Biochemist: The target is an RNase A-like domain-containing protein from Luteimonas, possibly just one domain of it: MSVSSVSAAGWSPAYDALRAQTEQPGPIGTDPPAPVDQVPGGGLEAHEQAGSHLIERHVGKSEQDLVERLQRENISASSSFRDLPSAEHFIAATIAENQGKIDAWVDGKGGNRLVLDGHFDASTGISVKRGESEATDVYSVKLVLERSDKLGIGYRIVTGYPTTP

The starting minibinder is: PRRRRRSAAEQQDWQNIRQEYLEDRLAGLSPAQRAEARQQYQQAAQQLEDEDDDDDFFELADAVVRRVR

Structure prediction before any mutation:
């Protein structure tokens, strides 16, 4: 009987039982999380169709775009993810890290919006602060959710952007 | 009910969140409507404290957009 030091393709229910008995690394979701590359609800484009302006305002903007936005609006910083795949990655990761808070909020009471933070070791994008002339790399994400049935997940993204912590 | 006071940095961060929310809601309005909405929002927001529930600021933004349409 071949011991199933089972090939990757051959994992089986017996593997799960064996793992539990043999002290696998970490018994509770301690495996590194799978990479998160798509925002729940069908991606950022689905959220844009549901009324978000996140892609329009915060994806793929140049330094000049960000400076011009500061001239039109009363925001204190104007920022952008580098491109759509990057925005998908960082926002999906922010949601995943906060999923417990989101679930409790969707099922519970409270305001109609939920504000979330994500923090990363890699640049999330660029930002120009009011009163400064150049874009700088930033390493965090701010995300605003609103209760909604439109996307089947209990919420939709109102907006989100790279920022300082 | 009391809330922990926000630091100056946190307060500035939350003020920017409120402005980003307002600007999202202003999308689709004409430039004149956006200017009027911003003015009405600023005037009404002066009556809210920074320690108020942020949802009050979000609701104000929605109400102002509805009013100028």
């Amino acid at each position: 009987m071949s011991v199933s030091s089972v090939s990757a393709a051959g994992w089986s229910p017996a593997y799960d039982a064996l793992r539990a008995q043999t002290e696998q690394p970490g018994p509770i979701g301690t495996d590194p999380p799978a990479p998160v590359d798509q925002v729940p609800g069908g991606g950022l484009e689905a959220h844009e169709q549901a009324g978000s302006h996140l892609i329009e305002r915060h994806v793929g903007k140049s330094e000049q775009d960000l400076v011009e936005r500061l001239q039109r609006e009363n925001i204190s910083a104007s920022s952008s993810f580098r491109d759509l795949p990057s925005a998908e990655h960082f926002i999906a990761a922010t949601i995943a890290e906060n999923q417990g808070k989101i679930d409790a909020w969707v099922d519970g009471k409270g305001g109609n919006r939920l504000v979330l933070d994500g923090h990363f070791d890699a640049s999330t994008g660029i930002s120009v602060k009011r009163g400064e002339s150049e874009a700088t790399d930033v390493y965090s994400v701010k995300l605003v959710l609103e209760r909604s049935d439109k996307l089947g997940i209990g919420y939709r993204i109102v907006t989100g952007y790279p920022t300082t912590p | 009910p009391r809330r922990r006071r926000r630091s100056a940095a946190e307060q500035q961060d939350w003020q920017n969140i409120r402005q980003e929310y307002l600007e999202d809601r202003l999308a689709g309005l004409s430039p004149a409507q956006r200017a009027e909405a911003r003015q009405q929002y600023q005037q009404a927001a002066q009556q809210l404290e920074d320690e108020d529930d942020d949802d009050d600021f979000f609701e104000l933004a929605d109400a102002v957009v509805r009013r100028v349409r």

Structural biologist: All the structures and binding outcomes here are computed predictions rather than measurements.

Biochemist: Take W14F/D24M/F58E. In the binder, Trp14 rests on the target's Val115, Asp24 hydrogen-bonds to its His53 and pairs with its Arg57, and Phe58 covers its Arg113 and Val115. Any binding penalty?

Structural biologist: Yes, a large predicted one, with no reliable pose. Putting a charge against greasy Val115 may hurt, though the replacements can't be separated.

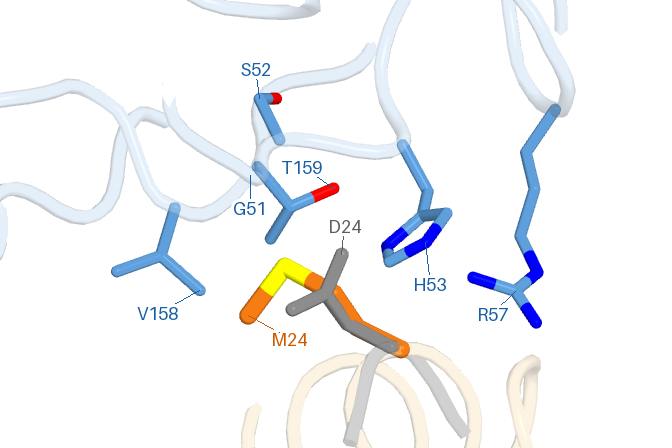
D24M overlaid on the earlier pose near target His53 and Arg57, with the old side chain gray, the new orange and target residues blue. In every panel, a dashed line is a polar contact in that particular model; a bond that most other predictions lack is treated as absent in the text.

Biochemist: Binder Glu20 bonds to target His58 and Arg69, while Asp55 and Glu59 form salt bridges with target Arg113. Does E20R/D55E/E59S bind more tightly than the incumbent, still our starting design?

Structural biologist: No, predicted binding is far weaker, and the placement is uncertain. An arginine facing the target's Arg69 would plausibly be repelled.

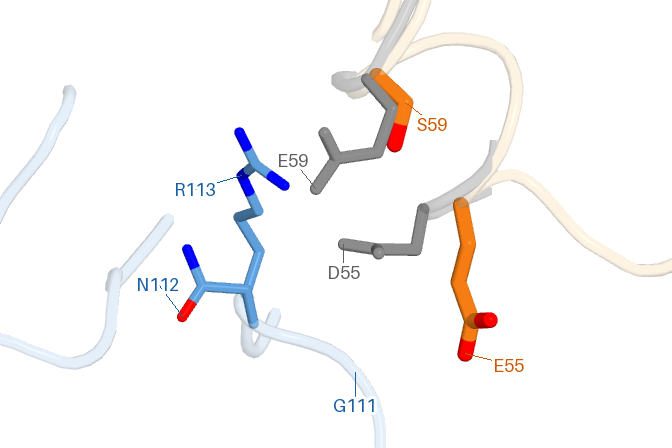
D55E/E59S overlaid on the earlier pose beside target Asn112 and Arg113.

Biochemist: What's N16D/R25K/F58I likely to do? Asn16 hydrogen-bonds to target Ser76, Arg25 pairs with target Glu146, and Phe58 lies on target Arg113 and Val115.

Structural biologist: Likely diminish binding greatly; no dependable complex emerges. Aspartate lacks asparagine's hydrogen-bond donor and isoleucine lacks a flat ring, and either might matter.

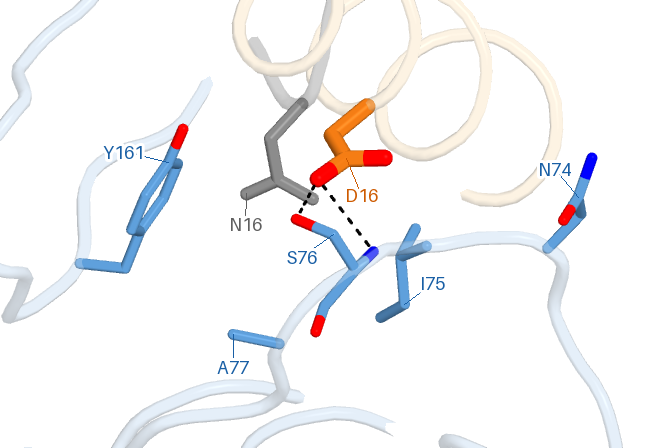
N16D near target Ser76 and Ala77.

Biochemist: D24T/D55Q/F58V changes Asp24, by target His53 and Arg57, and two partners of target Arg113. Is there a cost?

Structural biologist: A heavy one is predicted, and the pose is unresolved. I suspect Arg113 suffers from losing an acid and an aromatic neighbor together.

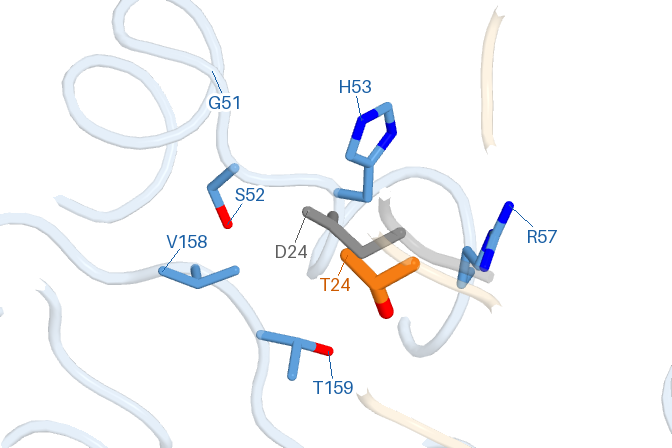
D24T near target His53, Arg57 and Val158.

Biochemist: Glu23 touches target Glu73 and bonds through its backbone to target Arg57. Ala27, in a binder loop, rests on target His53, and Glu59 pairs with target Arg113. Is E23D/A27K/E59P tighter than the incumbent?

Structural biologist: No, it's computed to be much weaker, with no trustworthy arrangement. Proline could distort the binder's third helix as well as removing a salt bridge.

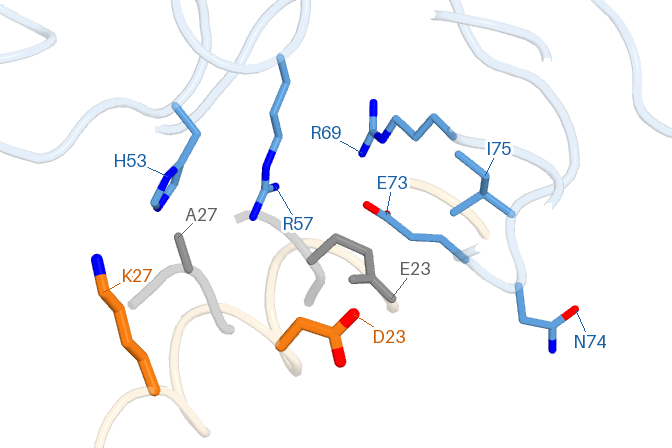
E23D/A27K near target His53, Arg57 and Glu73.

Biochemist: E23R/A27T/D55Y alters those same contacts with target Glu73 and His53, plus Asp55's bridge to target Arg113. The likely effect?

Structural biologist: Likely a steep decline, with no settled pose. Relieving the like-charge pairing with Glu73 sounds helpful, but any benefit seems overwhelmed.

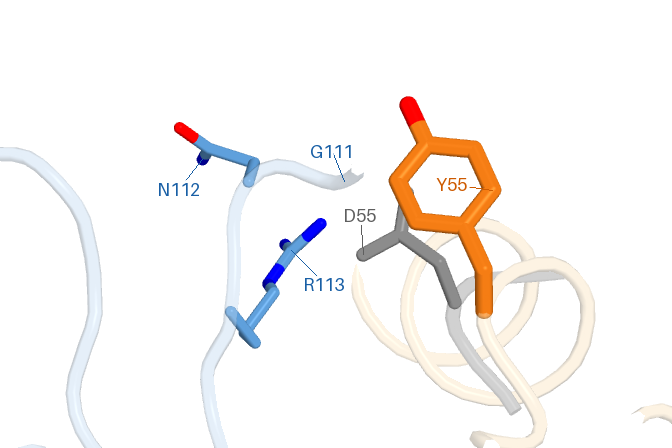
D55Y overlaid on the earlier pose beside target Arg113.

Biochemist: Any penalty from N16W/D55L/E59W? It replaces the amide bonded to target Ser76 and two acids paired with target Arg113.

Structural biologist: Yes, a severe predicted penalty, and the binder finds no clear position. Hydrophobic bulk is probably a poor substitute for those polar pairings.

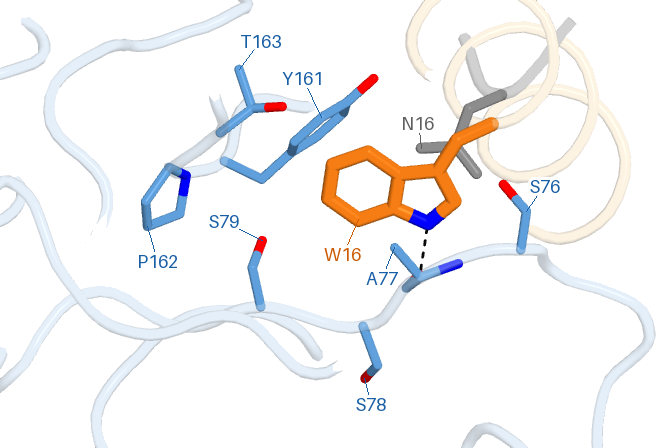
N16W near target Ser76, Ala77 and Tyr161.

Biochemist: Glu20 engages target His58 and Arg69, Glu59 engages target Arg113, and Arg38, on the binder's second helix, grazes target Arg72 through Asn74. Does E20S/R38E/E59R beat the incumbent?

Structural biologist: No, modelled binding drops sharply, without a credible pose. Serine can't form the bridge to Arg69, and the new Arg59 might repel Arg113.

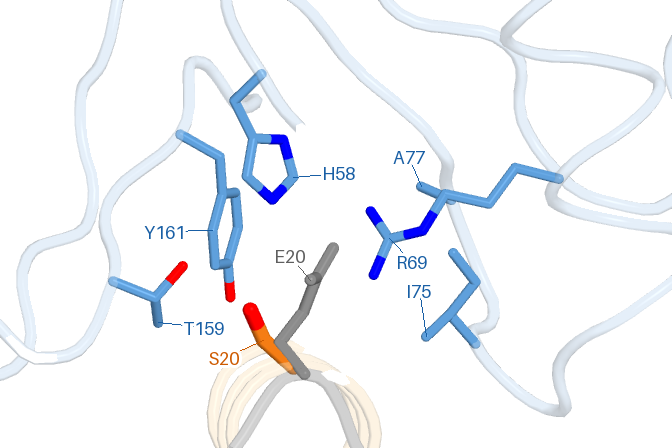
E20S overlaid on the earlier pose near target His58, Arg69 and Tyr161.

Biochemist: What should R25Q/R38E/F58M do? Arg25 pairs with target Glu146 but sits near target Arg113 and Arg156. Arg38 is peripheral, and Phe58 covers target Arg113 and Val115.

Structural biologist: Likely diminish binding. Gln25 only brushes target Val158, Glu38 makes no lasting contact, and Met58 keeps Arg113 while trading Val115 for Val144. The lost salt bridge or the lost ring could be responsible.

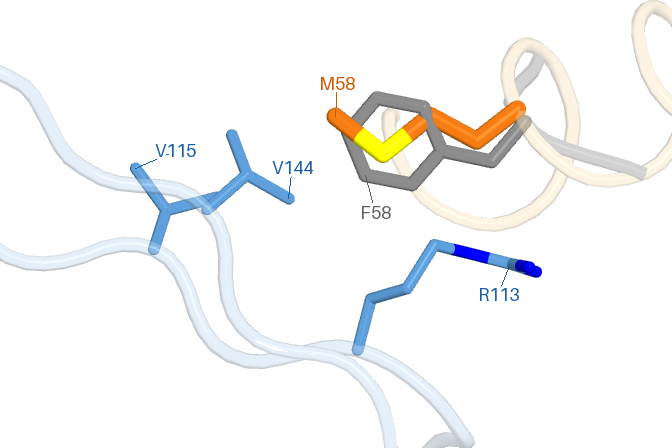
F58M beside target Arg113, Val115 and Val144.

Biochemist: Does E20D/R38F/D55Y carry a penalty? Besides its polar bonds, Glu20 lies against target Ile75 and Tyr161. Arg38 skims the target, and Asp55 pairs with its Arg113.

Structural biologist: Yes, a large one in the prediction. Asp20 keeps target His58 and Arg69 and adds Thr159, but leaves Ile75 and Tyr161. Phe38 has no steady partner, and Tyr55 scarcely reaches Arg113. Glutamate's length at 20 and the charge at 55 may both count.

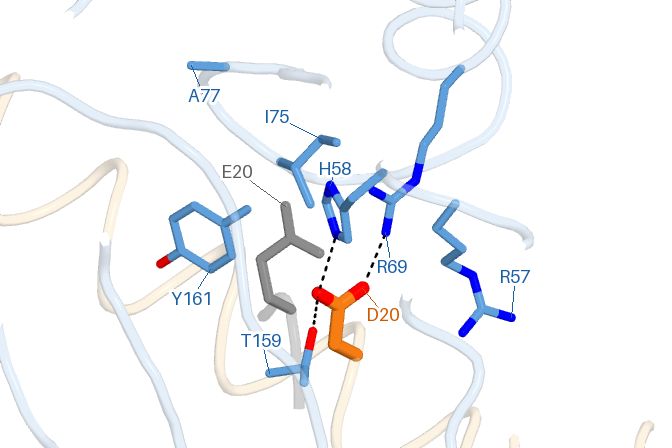
E20D among target His58, Arg69, Ile75, Thr159 and Tyr161.

Biochemist: Tyr21 hydrogen-bonds to target Arg113 and lies against it and Val158. Asp55 and Glu59 pair with that arginine too. Is Y21I/D55S/E59D tighter than the incumbent?

Structural biologist: No, it's expected to be far weaker. Asp59 keeps its bridge, but Ser55 disengages and Ile21 touches target Val144 instead. Stripping two partners from Arg113 is a plausible cause.

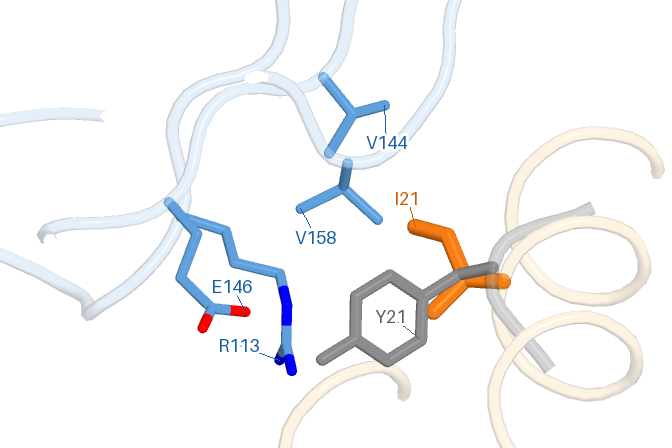
Y21I near target Arg113, Val144 and Val158.

Biochemist: What's D24E/R25E/R38E likely to do? Asp24 bonds to target His53 and Arg57, Arg25 pairs with target Glu146, and Arg38 hardly touches.

Structural biologist: Likely weaken binding. Glu24 preserves the old contacts and Glu38 has no steady ones, but Glu25 now faces a like charge in Glu146. That repulsion may contribute, as may binder Asp55 losing its bridge to target Arg113.

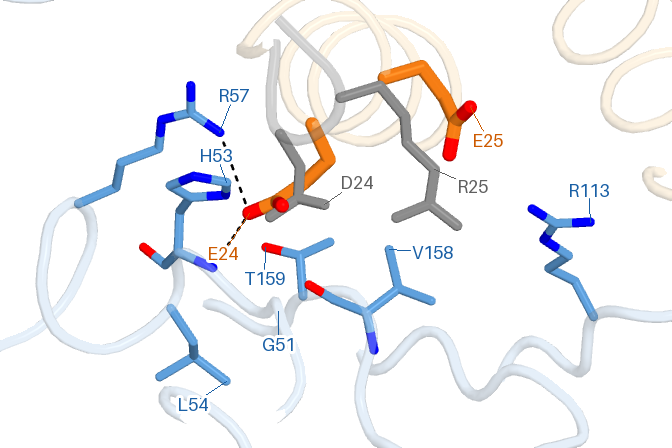
D24E/R25E near target His53, Arg57 and Arg113.

Biochemist: Ile17 leans on target Lys142, Glu23 on target Glu73, and Asp24 on target His53. Any penalty from I17Y/E23H/D24N?

Structural biologist: Yes, a major predicted loss, with no convincing pose. Tyrosine might be too bulky at 17, though this mutant doesn't isolate it.

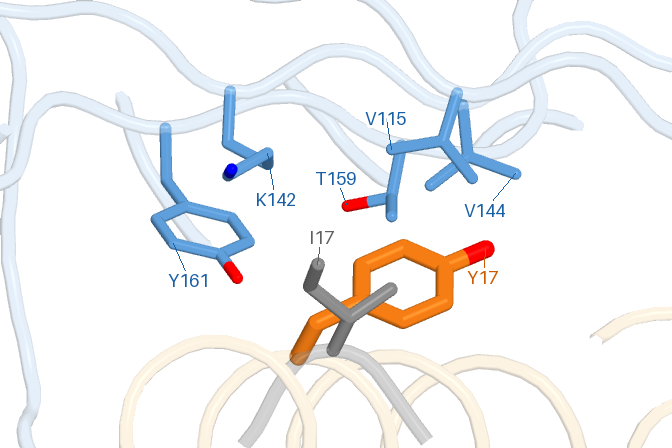
I17Y overlaid on the earlier pose near target Lys142, Val144 and Tyr161.

Biochemist: I17Y/E23K/D55N changes the contacts with target Lys142 and Glu73 and the bridge to target Arg113. Does it outdo the incumbent?

Structural biologist: No, computed binding is much weaker and the placement again unclear. Crowding at 17 remains possible, but asparagine also removes the charge at 55.

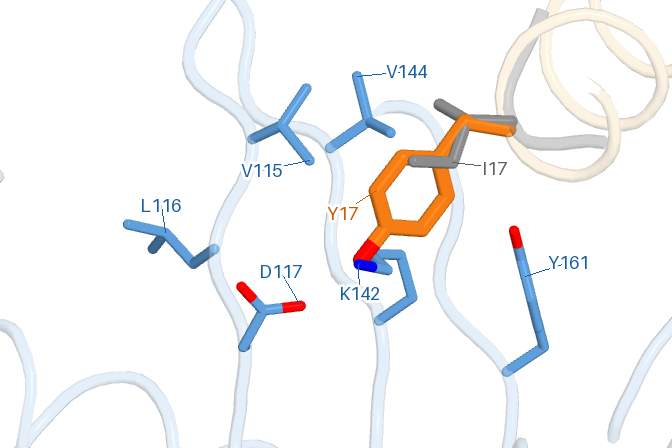
I17Y overlaid on the earlier pose near target Val115, Lys142 and Tyr161.

Biochemist: And the likely effect of E23N/F58Q/E59F? Glu23 sits by target Arg57 and Glu73, while Phe58 and Glu59 both meet target Arg113.

Structural biologist: Likely a big loss, with no reliable complex. A ring at 59 apparently can't make up for removing the ring at 58 and the adjacent acid.

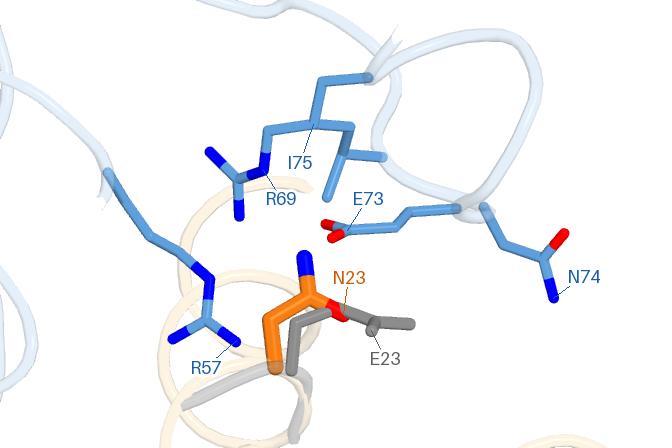
E23N overlaid on the earlier pose near target Arg57 and Glu73.

Biochemist: In R18N/D24T/D54H, neither Arg18 nor Asp54 has a steady target contact, while Asp24 bonds to target His53 and Arg57 and touches Val158. Any penalty?

Structural biologist: None; it's a predicted bonus, and this mutant becomes the incumbent. Asn18 stays unengaged, Thr24 keeps only Val158, and His54 settles on target Val115 as binder Trp14 leaves it. Binder Phe58 also gains target Val144. Better packing on these strands may outweigh the lost polar bonds. D24T also appeared in a much weaker mutant, so its companions seem to matter.

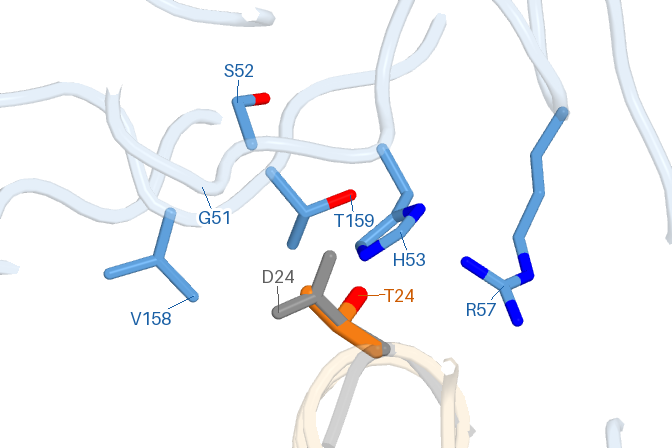
D24T beside target His53, Arg57 and Val158.

Biochemist: In this incumbent, Gln12 touches target Ser76 and bonds to it through the backbone. Ile17 contacts target Lys142, Val144 and Tyr161, and Gln40 has no steady partner. Does Q12E/I17V/Q40L bind more tightly?

Structural biologist: Yes, it's predicted to, and all three replacements carry forward. Glu12 stays on Ser76 without the hydrogen bond, Val17 keeps only Lys142, and Leu40 remains off the interface. Binder Asn16 now also nestles against Ser76, but the contacts don't really explain the gain.

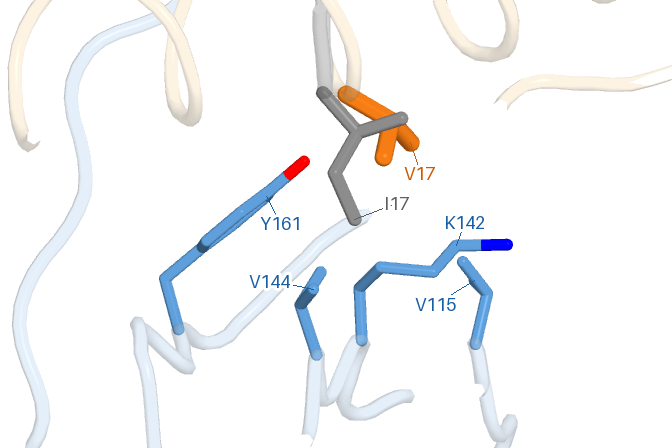
I17V near target Lys142, Val144 and Tyr161.

Biochemist: What's E20H/E23M/E59D likely to do? Glu20 still bonds to target His58 and Arg69, Glu23 sits by target Arg57 and Glu73, and Glu59 pairs with target Arg113.

Structural biologist: Likely diminish binding substantially. Met23 and Asp59 retain their partners, whereas His20 keeps its packing on target Ile75 and Tyr161 but loses both polar bonds. That points toward the acid at 20, without isolating it.

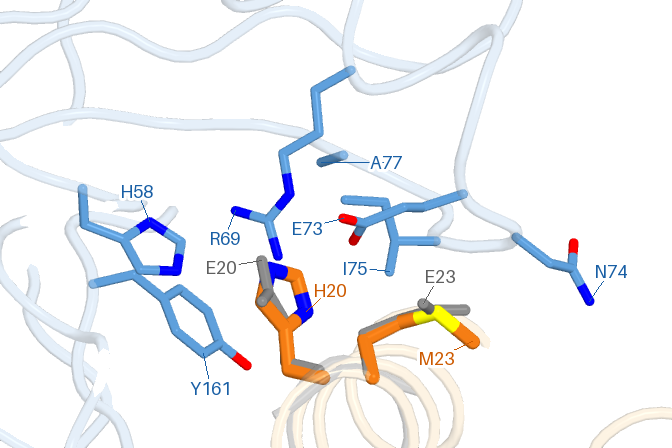
E20H/E23M near target His58, Arg69, Glu73 and Ile75.

Biochemist: Glu12 rests on target Ser76, Asp13 hydrogen-bonds to target Thr164, and Asp62 pairs with target Arg113. Any penalty from E12D/D13Q/D62E?

Structural biologist: None predicted, and no bonus either, so the incumbent stays. Asp12 just brushes Ser76, Gln13 bonds to target Thr163 instead, and Glu62 loses the bridge and lies near target Glu146. These positions seem tolerant, unless the effects cancel.

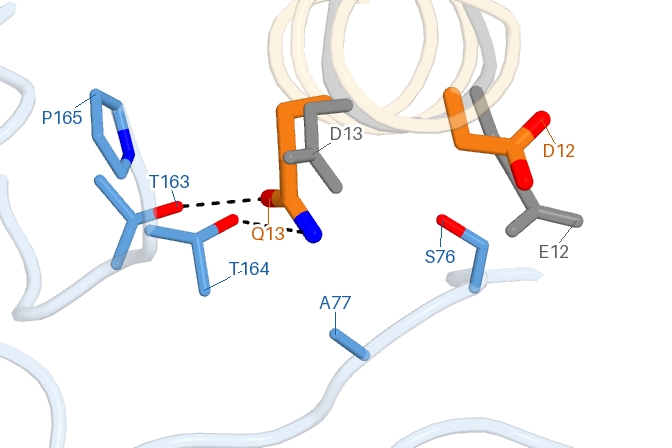
E12D/D13Q near target Ser76, Thr163 and Thr164.

Biochemist: Which design comes out best overall?

Structural biologist: The one carrying Q12E/I17V/R18N/D24T/Q40L/D54H. Its interface is confidently modelled, and its predicted binding is far better than the start's: PRRRRRSAAEQEDWQNVNQEYLETRLAGLSPAQRAEARQLYQQAAQQLEDEDDHDDFFELADAVVRRVR

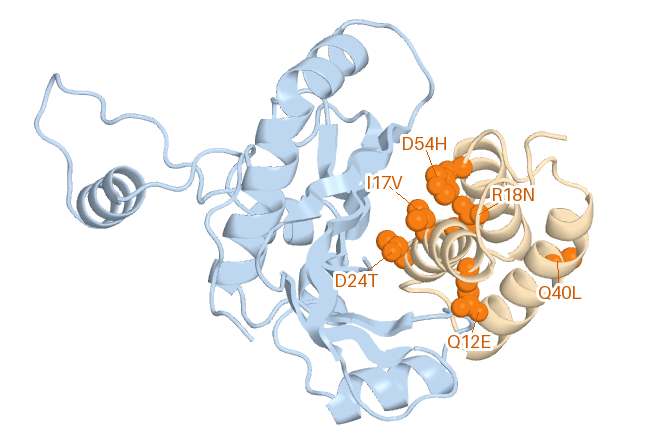
The final complex, target pale blue and binder pale orange, with side chains that differ from the start as orange spheres.

Biochemist: So what does this target want from a binder?

Structural biologist: The predictions favor two anchoring regions. On the binder's first helix, glutamate at 20 bonds to target His58 and Arg69 while reaching Ile75 and Tyr161, with Asn16 hydrogen-bonding to the target's Ser76 and Ala77. Around target Arg113, they favor acids at binder positions 55 and 59 and aromatic rings at 21 and 58, with Phe58 also covering the target's Val115 and Val144.

The best design adds His54 on target Val115, has compact side chains at 17 and 24, and keeps Glu23 by target Arg57 and Arg25 by target Glu146. Binder positions 12, 13 and 62 look more forgiving. The predictions argue against shortening or neutralizing Glu20, removing Arg113's acidic or aromatic partners, and placing tyrosine at 17 or an acid at 25. Since every mutant combines replacements, each of these preferences is an inference.